A protein surface crowded with charges and amides is awkward to bind, because each polar group that an antibody buries must be compensated for the water it gives up. The site studied here, on a bacterial protein with an ArsR-type helix-turn-helix domain, mixed such groups with hydrophobic side chains across helices, strands and a loop. Every structure and binding outcome below came from computational prediction, not measurement.

The target sequence was: MQTPSTVSNLIAAGFHALSDPLRINILELLRQQELCVCDLCDALSVSQSKLSFHLKTLKDARLVNSRQEGRWIYYGLNIPQFSVLEQYLADYRQHSLISPVRSCCD

The starting binder, an antibody Fv, was: VH: EVQLVQSGAEVKKPGASVKVSCKASGYTLSRHIMHWVRQAPGQGLEWIGGIGHGHFPTKYRRKFQGRVTMTADTSTSTVYMELSSLRSEDTAVYYCTRFQIIKSPANGDYWGQGTLVTVSS VL: DVQVTQSPSSLSASVGDRVTITCRSSQSVQLLPNLDLLSWYLHKPGKAPQLLIYGASNRASGVPDRFSGSGSGTDFTLTISSLQPEDFATYYCLQDRDPPFTFGQGTKVEIK

This is the structural model for those sequences.
């Protein structure tokens, strides 16, 4: 069960996680398949330790999930959390039907 | 070695449905999107859609939306494509495939042998 | 949707000829600075399509050196440096970056 402050923290964590180019590249690679850490390291030309830090940031923001299959840990997108962030932005875009505030000139 | 083996050819009447199967063998099923591609006589290759495993969303090309359903049975490593309300223009060879996108020890480009579906009165 | 257009639609060539096929997408298919999600396939009647090139320029396993891919963003080229008898087929490019994935209309390479 989430409190209002917990929801705000999760939203903030999501946008923080999305603000880094390497993490965006990780997410782009995961759009079509789950990948293990070694696949991601190879595709991104980064060390496993650097990648593990970024994967933790993404996982803490609930943008990715991990699962173990045999000896490998696979990462994949957590699509529901992307919908949460999308809806958050969409709520700002939707306007009241009320007329714009009048100018305060005078 | 990964092999994708599809079900055999089918002959259907307009308005019927067809369900083509694609069994993956030689690998523990990884969490990759399995795609379906067809080629009608005298036409090019056409992507129909893709089904994932786990959290990957299923996607269909718009022209097939509402007529196609893709499902998977992980216990048998088999994916299915069902196309309903068949028309004569649905006559084609249907392929299941796993695309190669990046270098990966666990993955490569794999295609089923194709399943001819003929829709005729 | 990303449209993909091949040129030419067909060509006639002799064994030993250099063949060039182009593919243009309506939107960039670049996923990462060094990764453009554009593939090239060879297709013969009665057989499954065969991957030649993935990621714009990477030769698939077992594909001969005479096949090469180049380009980035929206413009791509498949080159066959010296056409062989088994290369007479229809060639397709595929953008596999964003669904719906789209094939070019195909280029039929015929014996002259």
């Amino acid at each position: 069960m989430q409190t209002p402050s917990t929801v705000s923290n999760l939203i903030a964590a999501g946008f923080h996680a999305l603000s880094d180019p390497l993490r965006i590249n990780i997410l782009e690679l995961l759009r079509q398949q789950e990948l293990c850490v070694c696949d991601l390291c190879d595709a991104l030309s980064v060390s496993q330790s650097k990648l593990s830090f970024h994967l933790k940031t993404l996982k803490d923001a609930r943008l990715v999930n991990s699962r173990q299959e045999g000896r490998w840990i696979y990462y994949g997108l957590n699509i529901p959390q992307f919908s949460v962030l999308e809806q958050y932005l969409a709520d700002y875009r939707q306007h009241s039907l009320i007329s714009p505030v009048r100018s305060c000139c005078d | 070695e990964v092999q994708l083996v599809q079900s055999g050819a089918e002959v259907k009447k307009p308005g019927a449905s067809v369900k083509v199967s694609c069994k993956a063998s030689g690998y523990t099923l990884s969490r990759h999107i399995m795609h379906w591609v067809r080629q009608a006589p005298g036409q090019g290759l056409e992507w129909i859609g893709g089904i994932g495993h786990g959290h990957f969303p299923t996607k269909y090309r718009r022209k097939f939306q509402g007529r196609v359903t893709m499902t998977a049975d992980t216990s048998t490593s088999t994916v299915y494509m069902e196309l309903s309300s068949l028309r004569s223009e649905d006559t084609a060879v249907y392929y299941c495939t796993r695309f190669q996108i990046i270098k990966s020890p666990a993955n490569g480009d794999y295609w089923g042998q194709g399943t001819l579906v003929t829709v005729s009165s | 949707d990303v449209q993909v257009t091949q040129s030419p639609s067909s060509l006639s060539a002799s064994v030993g000829d250099r063949v060039t096929i182009t593919c243009r997408s309506s939107q960039s298919v670049q996923l990462l600075p060094n990764l453009d999600l554009l593939s090239w396939y060879l297709h013969k009647p009665g057989k499954a399509p065969q991957l030649l090139i993935y990621g714009a320029s990477n030769r698939a396993s077992g594909v001969p050196d005479r096949f090469s891919g180049s380009g980035s963003g929206t413009d791509f080229t498949l080159t066959i440096s010296s056409l062989q008898p088994e290369d007479f087929a229809t060639y397709y490019c595929l953008q596999d970056r964003d669904p719906p994935f789209t094939f070019g209309q195909g280029t039929k390479v015929e014996i002259k």

Binder residues are labelled HC (heavy chain) or LC (light chain) and numbered sequentially along each chain; unlabelled residues are the target's. Each trial began from the best design so far, and mutations were carried forward only where stated.

Trial 1 combined HC Phe56→Ile with LC Leu32→Arg. The phenylalanine, in CDR-H2, had lain against the target's loop at Gln32, Gln33 and Glu34, and the leucine, in CDR-L1, against helical Asn25 and Leu29. Computed against the starting design, the pair was strongly negative for binding. The binder could not be placed reliably. Losing a broad ring or putting a charge beside a leucine might each have been responsible.

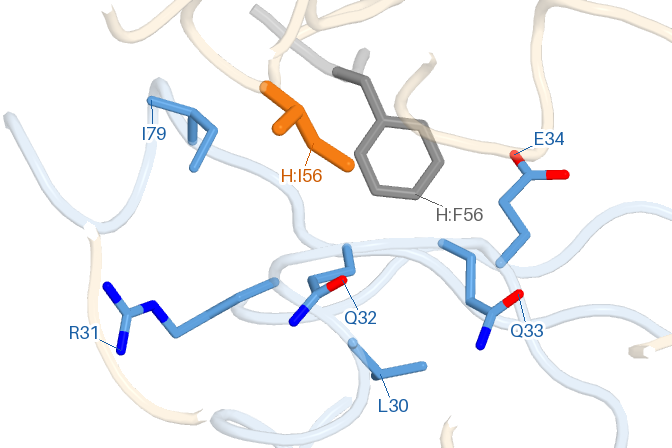
HC Phe56→Ile near target Gln32, Gln33 and Glu34, with the old side chain gray, the new one orange and target residues blue. The close-ups each come from a single predicted structure, whose polar contacts are dashed; some don't hold up in repeat predictions, and the text doesn't count them.

Trial 2 paired HC Ile102→Tyr, in CDR-H3, with LC Leu37→His, in CDR-L1. The isoleucine had rested on target Leu35, while the leucine had grazed Gln32. The mutations rendered the modelled binder less sticky toward the target. No trustworthy arrangement emerged, so contacts could not explain the loss, although both changes replaced aliphatic groups with more polar rings.

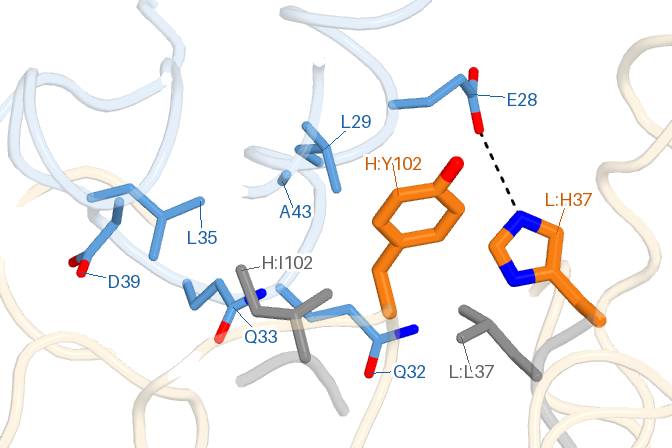
HC Ile102→Tyr and LC Leu37→His, with target residues including Leu29, Gln32 and Leu35.

Trial 3 made HC His32→Tyr and HC Ile102→Leu. The histidine, in CDR-H1, had brushed target Gln33 and Glu34, and the isoleucine had met Leu35. Predicted binding was probably indistinguishable from that of the starting design. The tyrosine leaned on Gln33, the leucine kept the Leu35 contact, and HC Arg31 gained a salt bridge to Glu69. One aliphatic side chain apparently stood in for the other.

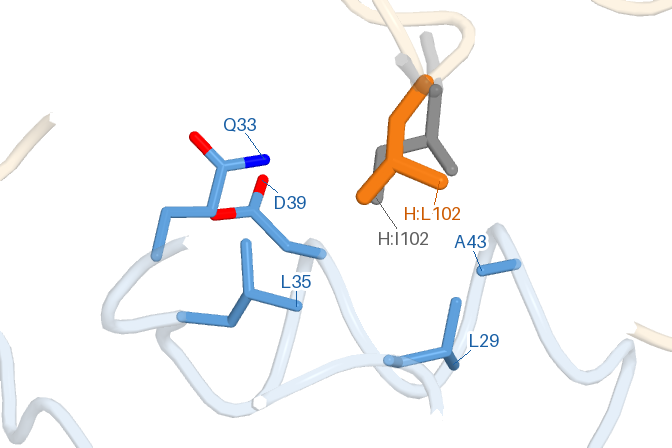
HC Ile102→Leu among target Leu29, Leu35 and Ala43.

Trial 4 introduced HC Thr28→Ser and LC Phe101→Met. The CDR-H1 threonine had just reached target Glu69, and the CDR-L3 phenylalanine had pressed on Gln32. Predicted recognition of the target about equalled that of the starting design. The serine hydrogen-bonded to Glu69 and three other HC residues gained polar contacts, but the methionine found no lasting partner. Gains and losses may have cancelled.

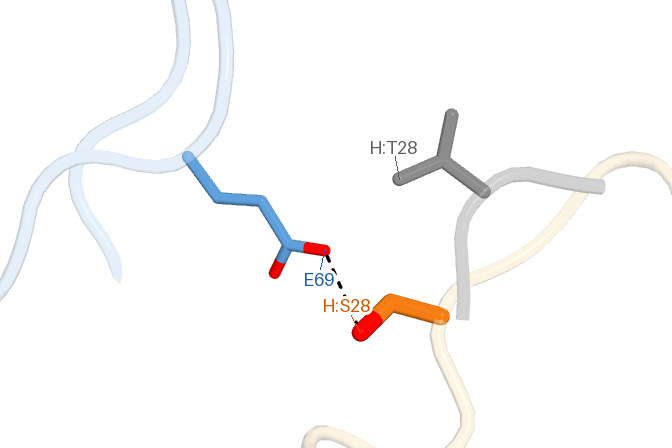
HC Thr28→Ser beside target Glu69.

Trial 5 was LC Asp96→Asn, at a CDR-L3 position in faint contact with target Gln32. The variant's computed binding was judged far better, and it became the best design so far. The asparagine's backbone hydrogen-bonded to Gln32. Elsewhere, HC Ser30 bonded to Arg67, HC His55 to Glu34 and HC Arg31 to Glu69, while LC Leu31 left Leu29. Asparagine keeps aspartate's shape without its charge, so it may have been cheaper to bury near this acidic site, letting the whole interface settle.

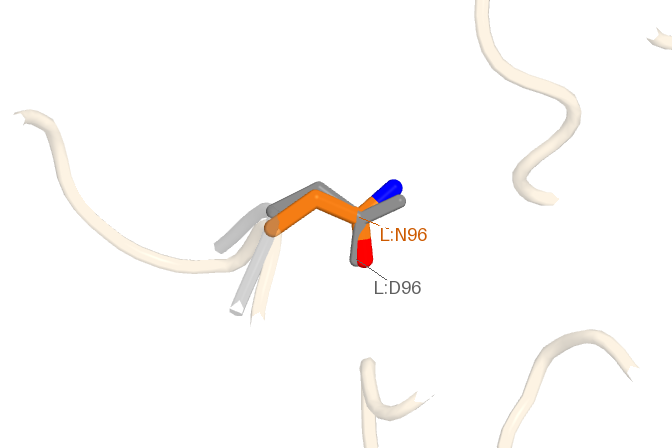
LC Asp96→Asn, with no target residue near enough to be drawn.

Trial 6 combined HC Ile101→Thr with LC Leu32→Lys. The CDR-H3 isoleucine had covered target Gln32 and Gln33, and the leucine Asn25 and Leu29. The pair was predicted to destabilize the complex severely. The threonine only skimmed the glutamines, while the lysine traded Leu29 for Leu44, bonding to its backbone. Both positions gave up nonpolar packing, a plausible cause that could not be apportioned between them.

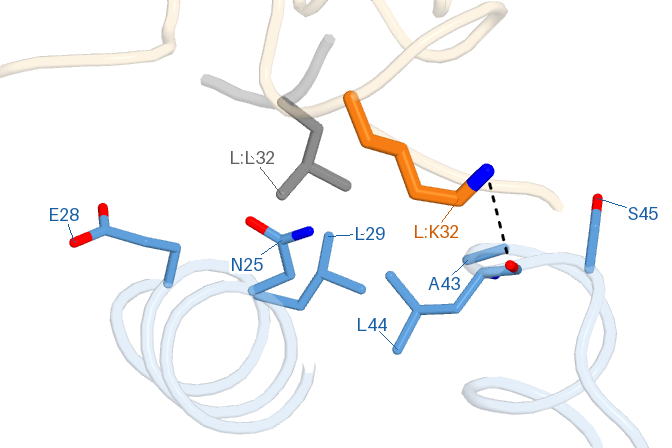
LC Leu32→Lys near target Asn25, Leu29 and Leu44.

Trial 7 tested HC Ala106→Asp, where the CDR-H3 alanine had made no consistent contact. Computed against the best design so far, the mutation was flat for binding. The aspartate also stayed clear of the target, presumably leaving its charge in water at little cost.

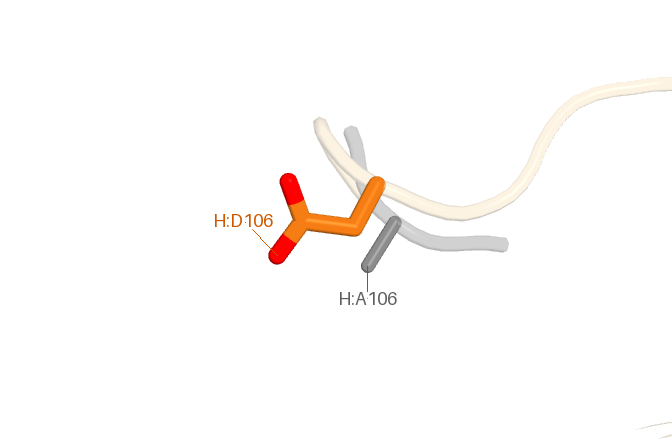
HC Ala106→Asp, with no target residue within drawing range.

Trial 8 changed two CDR-H1 neighbours, HC His32→Tyr and HC Ile33→Pro. The histidine had lightly touched target Gln32 and Gln33, and the isoleucine had sat against Gln32. Together they made the binder less sticky in the prediction. Both new residues settled on Gln33, and LC Asn96 lost its bond to Gln32. Proline, which constrains the backbone, was the likelier culprit, since the tyrosine had been tolerated in trial 3, though in a different background.

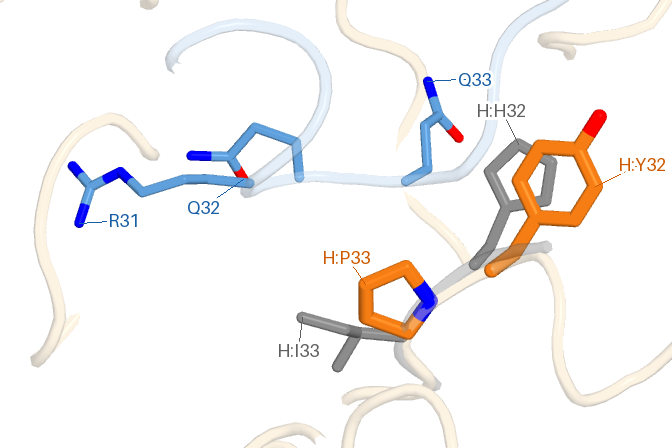
HC Ile33→Pro and HC His32→Tyr with target Arg31, Gln32 and Gln33.

Trial 9 made HC Phe56→Arg and LC Phe101→Trp. The HC ring had spanned target Arg31, Gln32 and Gln33, while the LC ring had only grazed Gln32. The modelled complex was probably looser than with the best design so far. The arginine bonded to the backbone of target Leu30 and Arg31, and the tryptophan remained marginal. HC Ile33 came off Gln32 and HC Arg31 lost its backbone bond to Glu34, suggesting that the new bonds did not repay a disturbed fit along the loop.

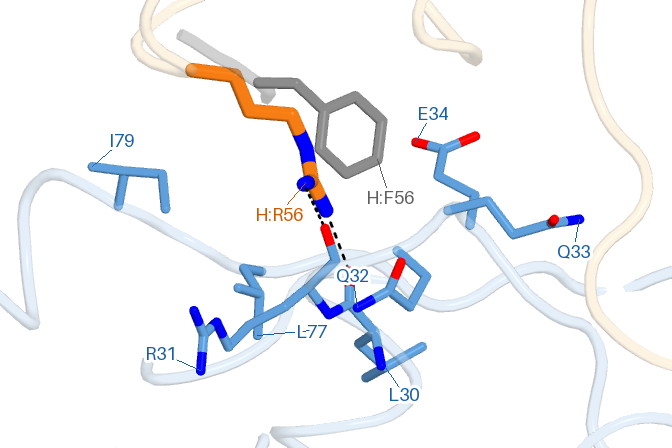
HC Phe56→Arg near target Leu30, Arg31, Gln32 and Gln33.

Trial 10 joined HC Pro105→Arg with HC Ala106→Asp, replacing two CDR-H3 residues that had not engaged the target steadily. Predicted recognition improved over the best design so far, and both mutations were carried forward. The arginine lay against Cys36, Cys38, Asp39 and Trp72, its backbone bonding to Asp39, while the aspartate brushed Tyr74. Because the aspartate alone had been neutral, the gain probably came from the arginine, whose long side chain reached additional surface.

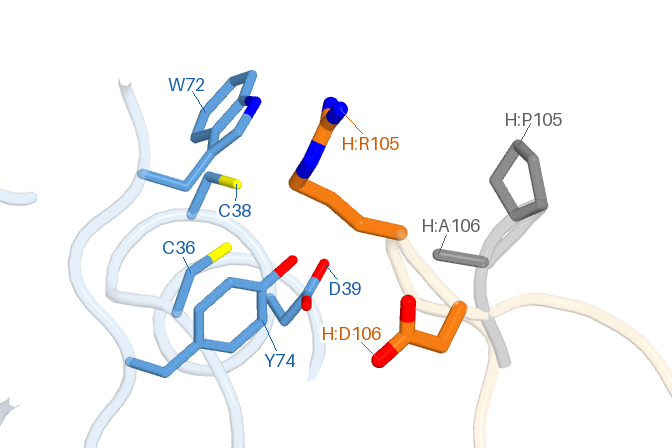
HC Pro105→Arg and HC Ala106→Asp with target Cys36, Cys38, Asp39, Trp72 and Tyr74, the old binder superimposed on the new pose.

Trial 11 was LC Leu32→Asn, replacing the side chain that rested on target Asn25 and Leu29. Compared with the best design so far, its computed binding was judged far worse. The asparagine made only glancing contact with Asn25, Ala43 and Leu44, and HC Arg105 slipped off both cysteines. Asparagine is not much smaller than leucine, so the loss suggested a need for hydrophobicity here.

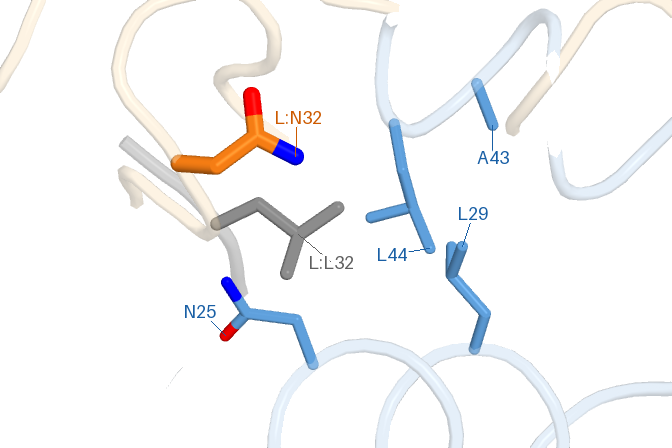
LC Leu32→Asn with target Asn25, Leu29, Ala43 and Leu44.

Trial 12 introduced HC Ser104→His and HC Arg105→Ser. Both old residues had contacted target Asp39, and the arginine had also covered Cys36, Cys38 and Trp72. The predicted outcome was a less stable complex. The histidine met Asp39 and hydrogen-bonded to it, but the new serine held nothing consistently. One added bond at Asp39 apparently could not replace the arginine's broad contact.

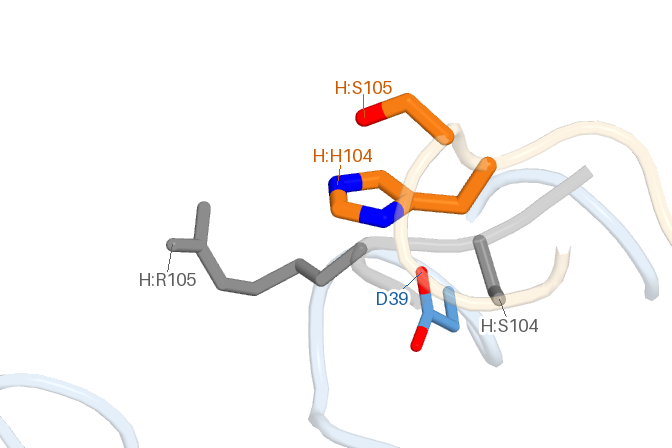
HC Arg105→Ser and HC Ser104→His beside target Asp39, the old binder superimposed on the new pose.

Trial 13 paired HC Ile101→Asn with HC Ile102→Val. The first isoleucine had leaned on target Gln32, the second on Leu29 and Leu35. Computed against the best design so far, the pair was negative for binding. The asparagine hydrogen-bonded to Gln32 and Gln33, and the shorter valine kept only Leu35. Hydrogen bonds that merely replace those to water gain little, which may explain why they did not offset the lost packing.

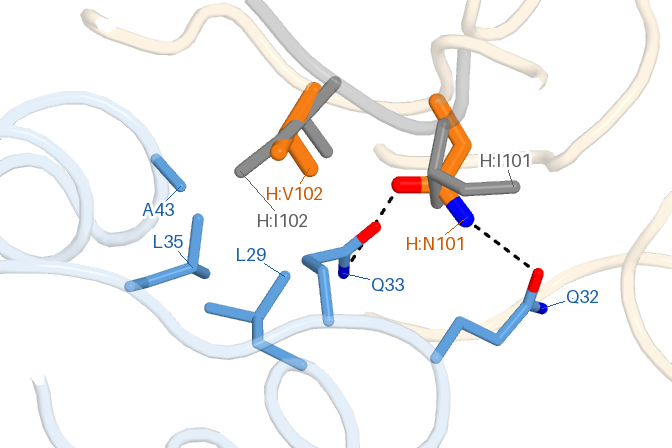
HC Ile102→Val and HC Ile101→Asn near target Leu29, Gln32, Gln33 and Leu35.

Trial 14 combined HC Ser104→Arg with LC Leu32→Val. The serine had adjoined target Asp39, and the leucine Asn25 and Leu29. The mutations left the modelled binder no more or less sticky. The arginine formed a salt bridge with Asp39 and bonded to Gln33 and the Glu34 backbone, while the valine kept the leucine's partners and added Leu44. However, HC Arg105 lost both cysteines, so the neighbouring arginines may have competed for position.

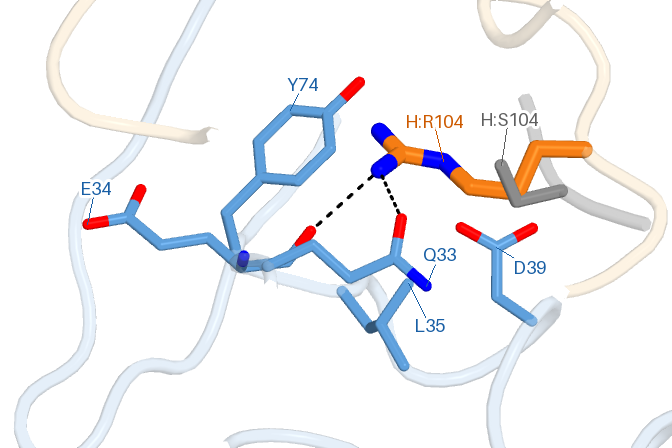
HC Ser104→Arg with target Gln33, Glu34, Leu35 and Asp39.

Trial 15 made HC Ser30→Thr and LC Leu32→Ile. The CDR-H1 serine had skimmed target Glu34 and Arg67, and the leucine had lain on Asn25 and Leu29. Predicted binding was probably tighter than for the best design so far, and both mutations were kept. Each new residue had the same partners as before, so contacts did not explain the gain. Branching near the backbone might have steadied either loop, but neither mutation was tested alone.

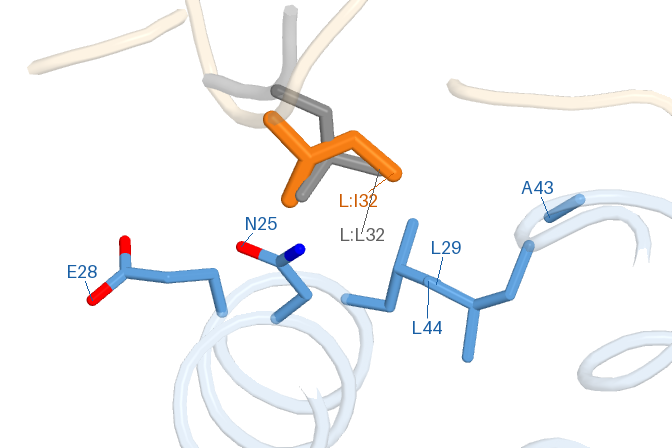
LC Leu32→Ile near target Asn25, Glu28 and Leu29.

Trial 16 tested LC Arg97→Gln in CDR-L3. The arginine had formed a salt bridge with target Glu28 while sitting near the like charge of target Arg31. Predicted recognition was about equal to that of the best design so far. The glutamine only brushed target Arg31 and Gln32, and LC Phe101 left Gln32. Removing an attraction and a repulsion together plausibly balanced out.

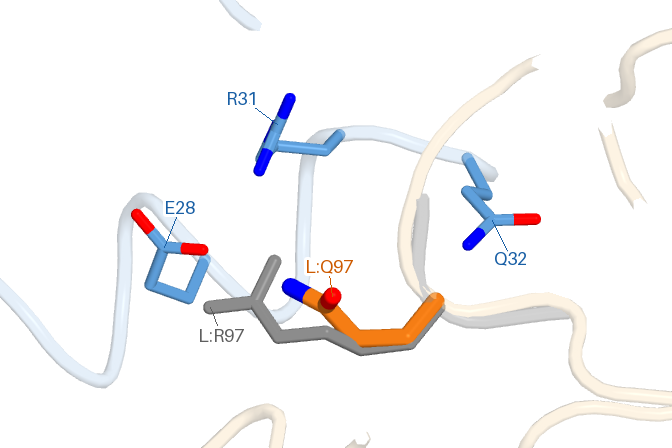
LC Arg97→Gln with target Glu28, Arg31 and Gln32.

Trial 17 joined HC Arg31→Asn with LC Asp98→Gly. The CDR-H1 arginine had bonded backbone to backbone with target Glu34, lain against Glu34 and Tyr74, and paired with Glu69 despite nearby Arg67. The CDR-L3 aspartate had scarcely reached target Arg31. The variant's computed binding was judged worse. The asparagine merely grazed Glu34 and Arg67, the glycine had no stable contact, and HC Ile33, HC Ile101 and LC Asn96 lost their holds on Gln32. Losing the arginine seemed the likelier cause, though glycine's flexibility could have contributed.

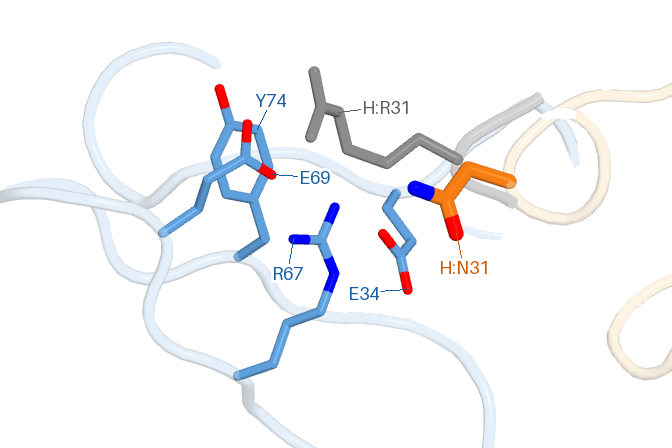
HC Arg31→Asn with target Glu34, Arg67, Glu69 and Tyr74.

Trial 18 was LC Ile32→Arg, where the isoleucine had covered target Asn25 and Leu29. The mutation was predicted to destabilize the complex greatly. The arginine left both partners for Leu44 and its backbone, and LC Arg97 lost its salt bridge to Glu28. As with lysine earlier, a long charged side chain seemed to find a polar partner at the expense of the hydrophobic contact.

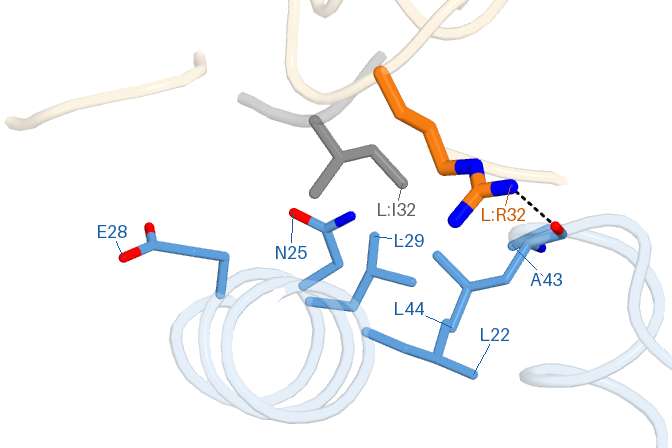
LC Ile32→Arg near target Asn25, Leu29 and Leu44.

The best design overall came from trial 15, with predicted binding far better than that of the start. It carried HC Ser30→Thr, HC Pro105→Arg, HC Ala106→Asp, LC Leu32→Ile and LC Asp96→Asn, and its interface was modelled with confidence.

Its sequence was: VH: EVQLVQSGAEVKKPGASVKVSCKASGYTLTRHIMHWVRQAPGQGLEWIGGIGHGHFPTKYRRKFQGRVTMTADTSTSTVYMELSSLRSEDTAVYYCTRFQIIKSRDNGDYWGQGTLVTVSS VL: DVQVTQSPSSLSASVGDRVTITCRSSQSVQLIPNLDLLSWYLHKPGKAPQLLIYGASNRASGVPDRFSGSGSGTDFTLTISSLQPEDFATYYCLQNRDPPFTFGQGTKVEIK

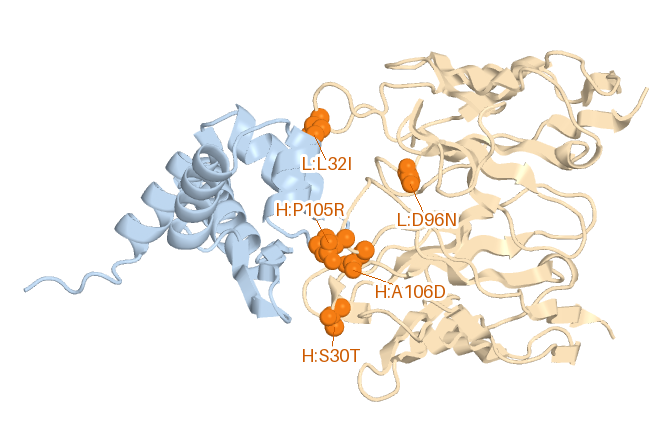
The whole final complex, with the target pale blue, the binder pale orange and side chains that differ from the start as orange spheres.

The predictions favored a binder that enclosed the target's loop from Gln32 to Leu35 with largely nonpolar side chains: aliphatic ones at HC 33, HC 101 and HC 102, and a ring at HC 56. They also favored arginine at HC 31, facing Glu34, Glu69 and Tyr74, and at HC 105, reaching Cys36, Cys38, Asp39 and Trp72. These preferences came from paired mutations and were correspondingly less certain. Single mutations gave the clearest lessons: neutral asparagine over aspartate at LC 96, and a hydrophobic residue at LC 32, where isoleucine or leucine covered Asn25 and Leu29. HC 106 and LC 97 tolerated the changes tried.

What the predictions disfavored most was a polar or charged residue at LC 32. Variants with proline at HC 33, or with short replacements for either key arginine, also fared poorly. Across the series, extra hydrogen bonds did not improve predicted binding when they came at the price of the packing at these positions.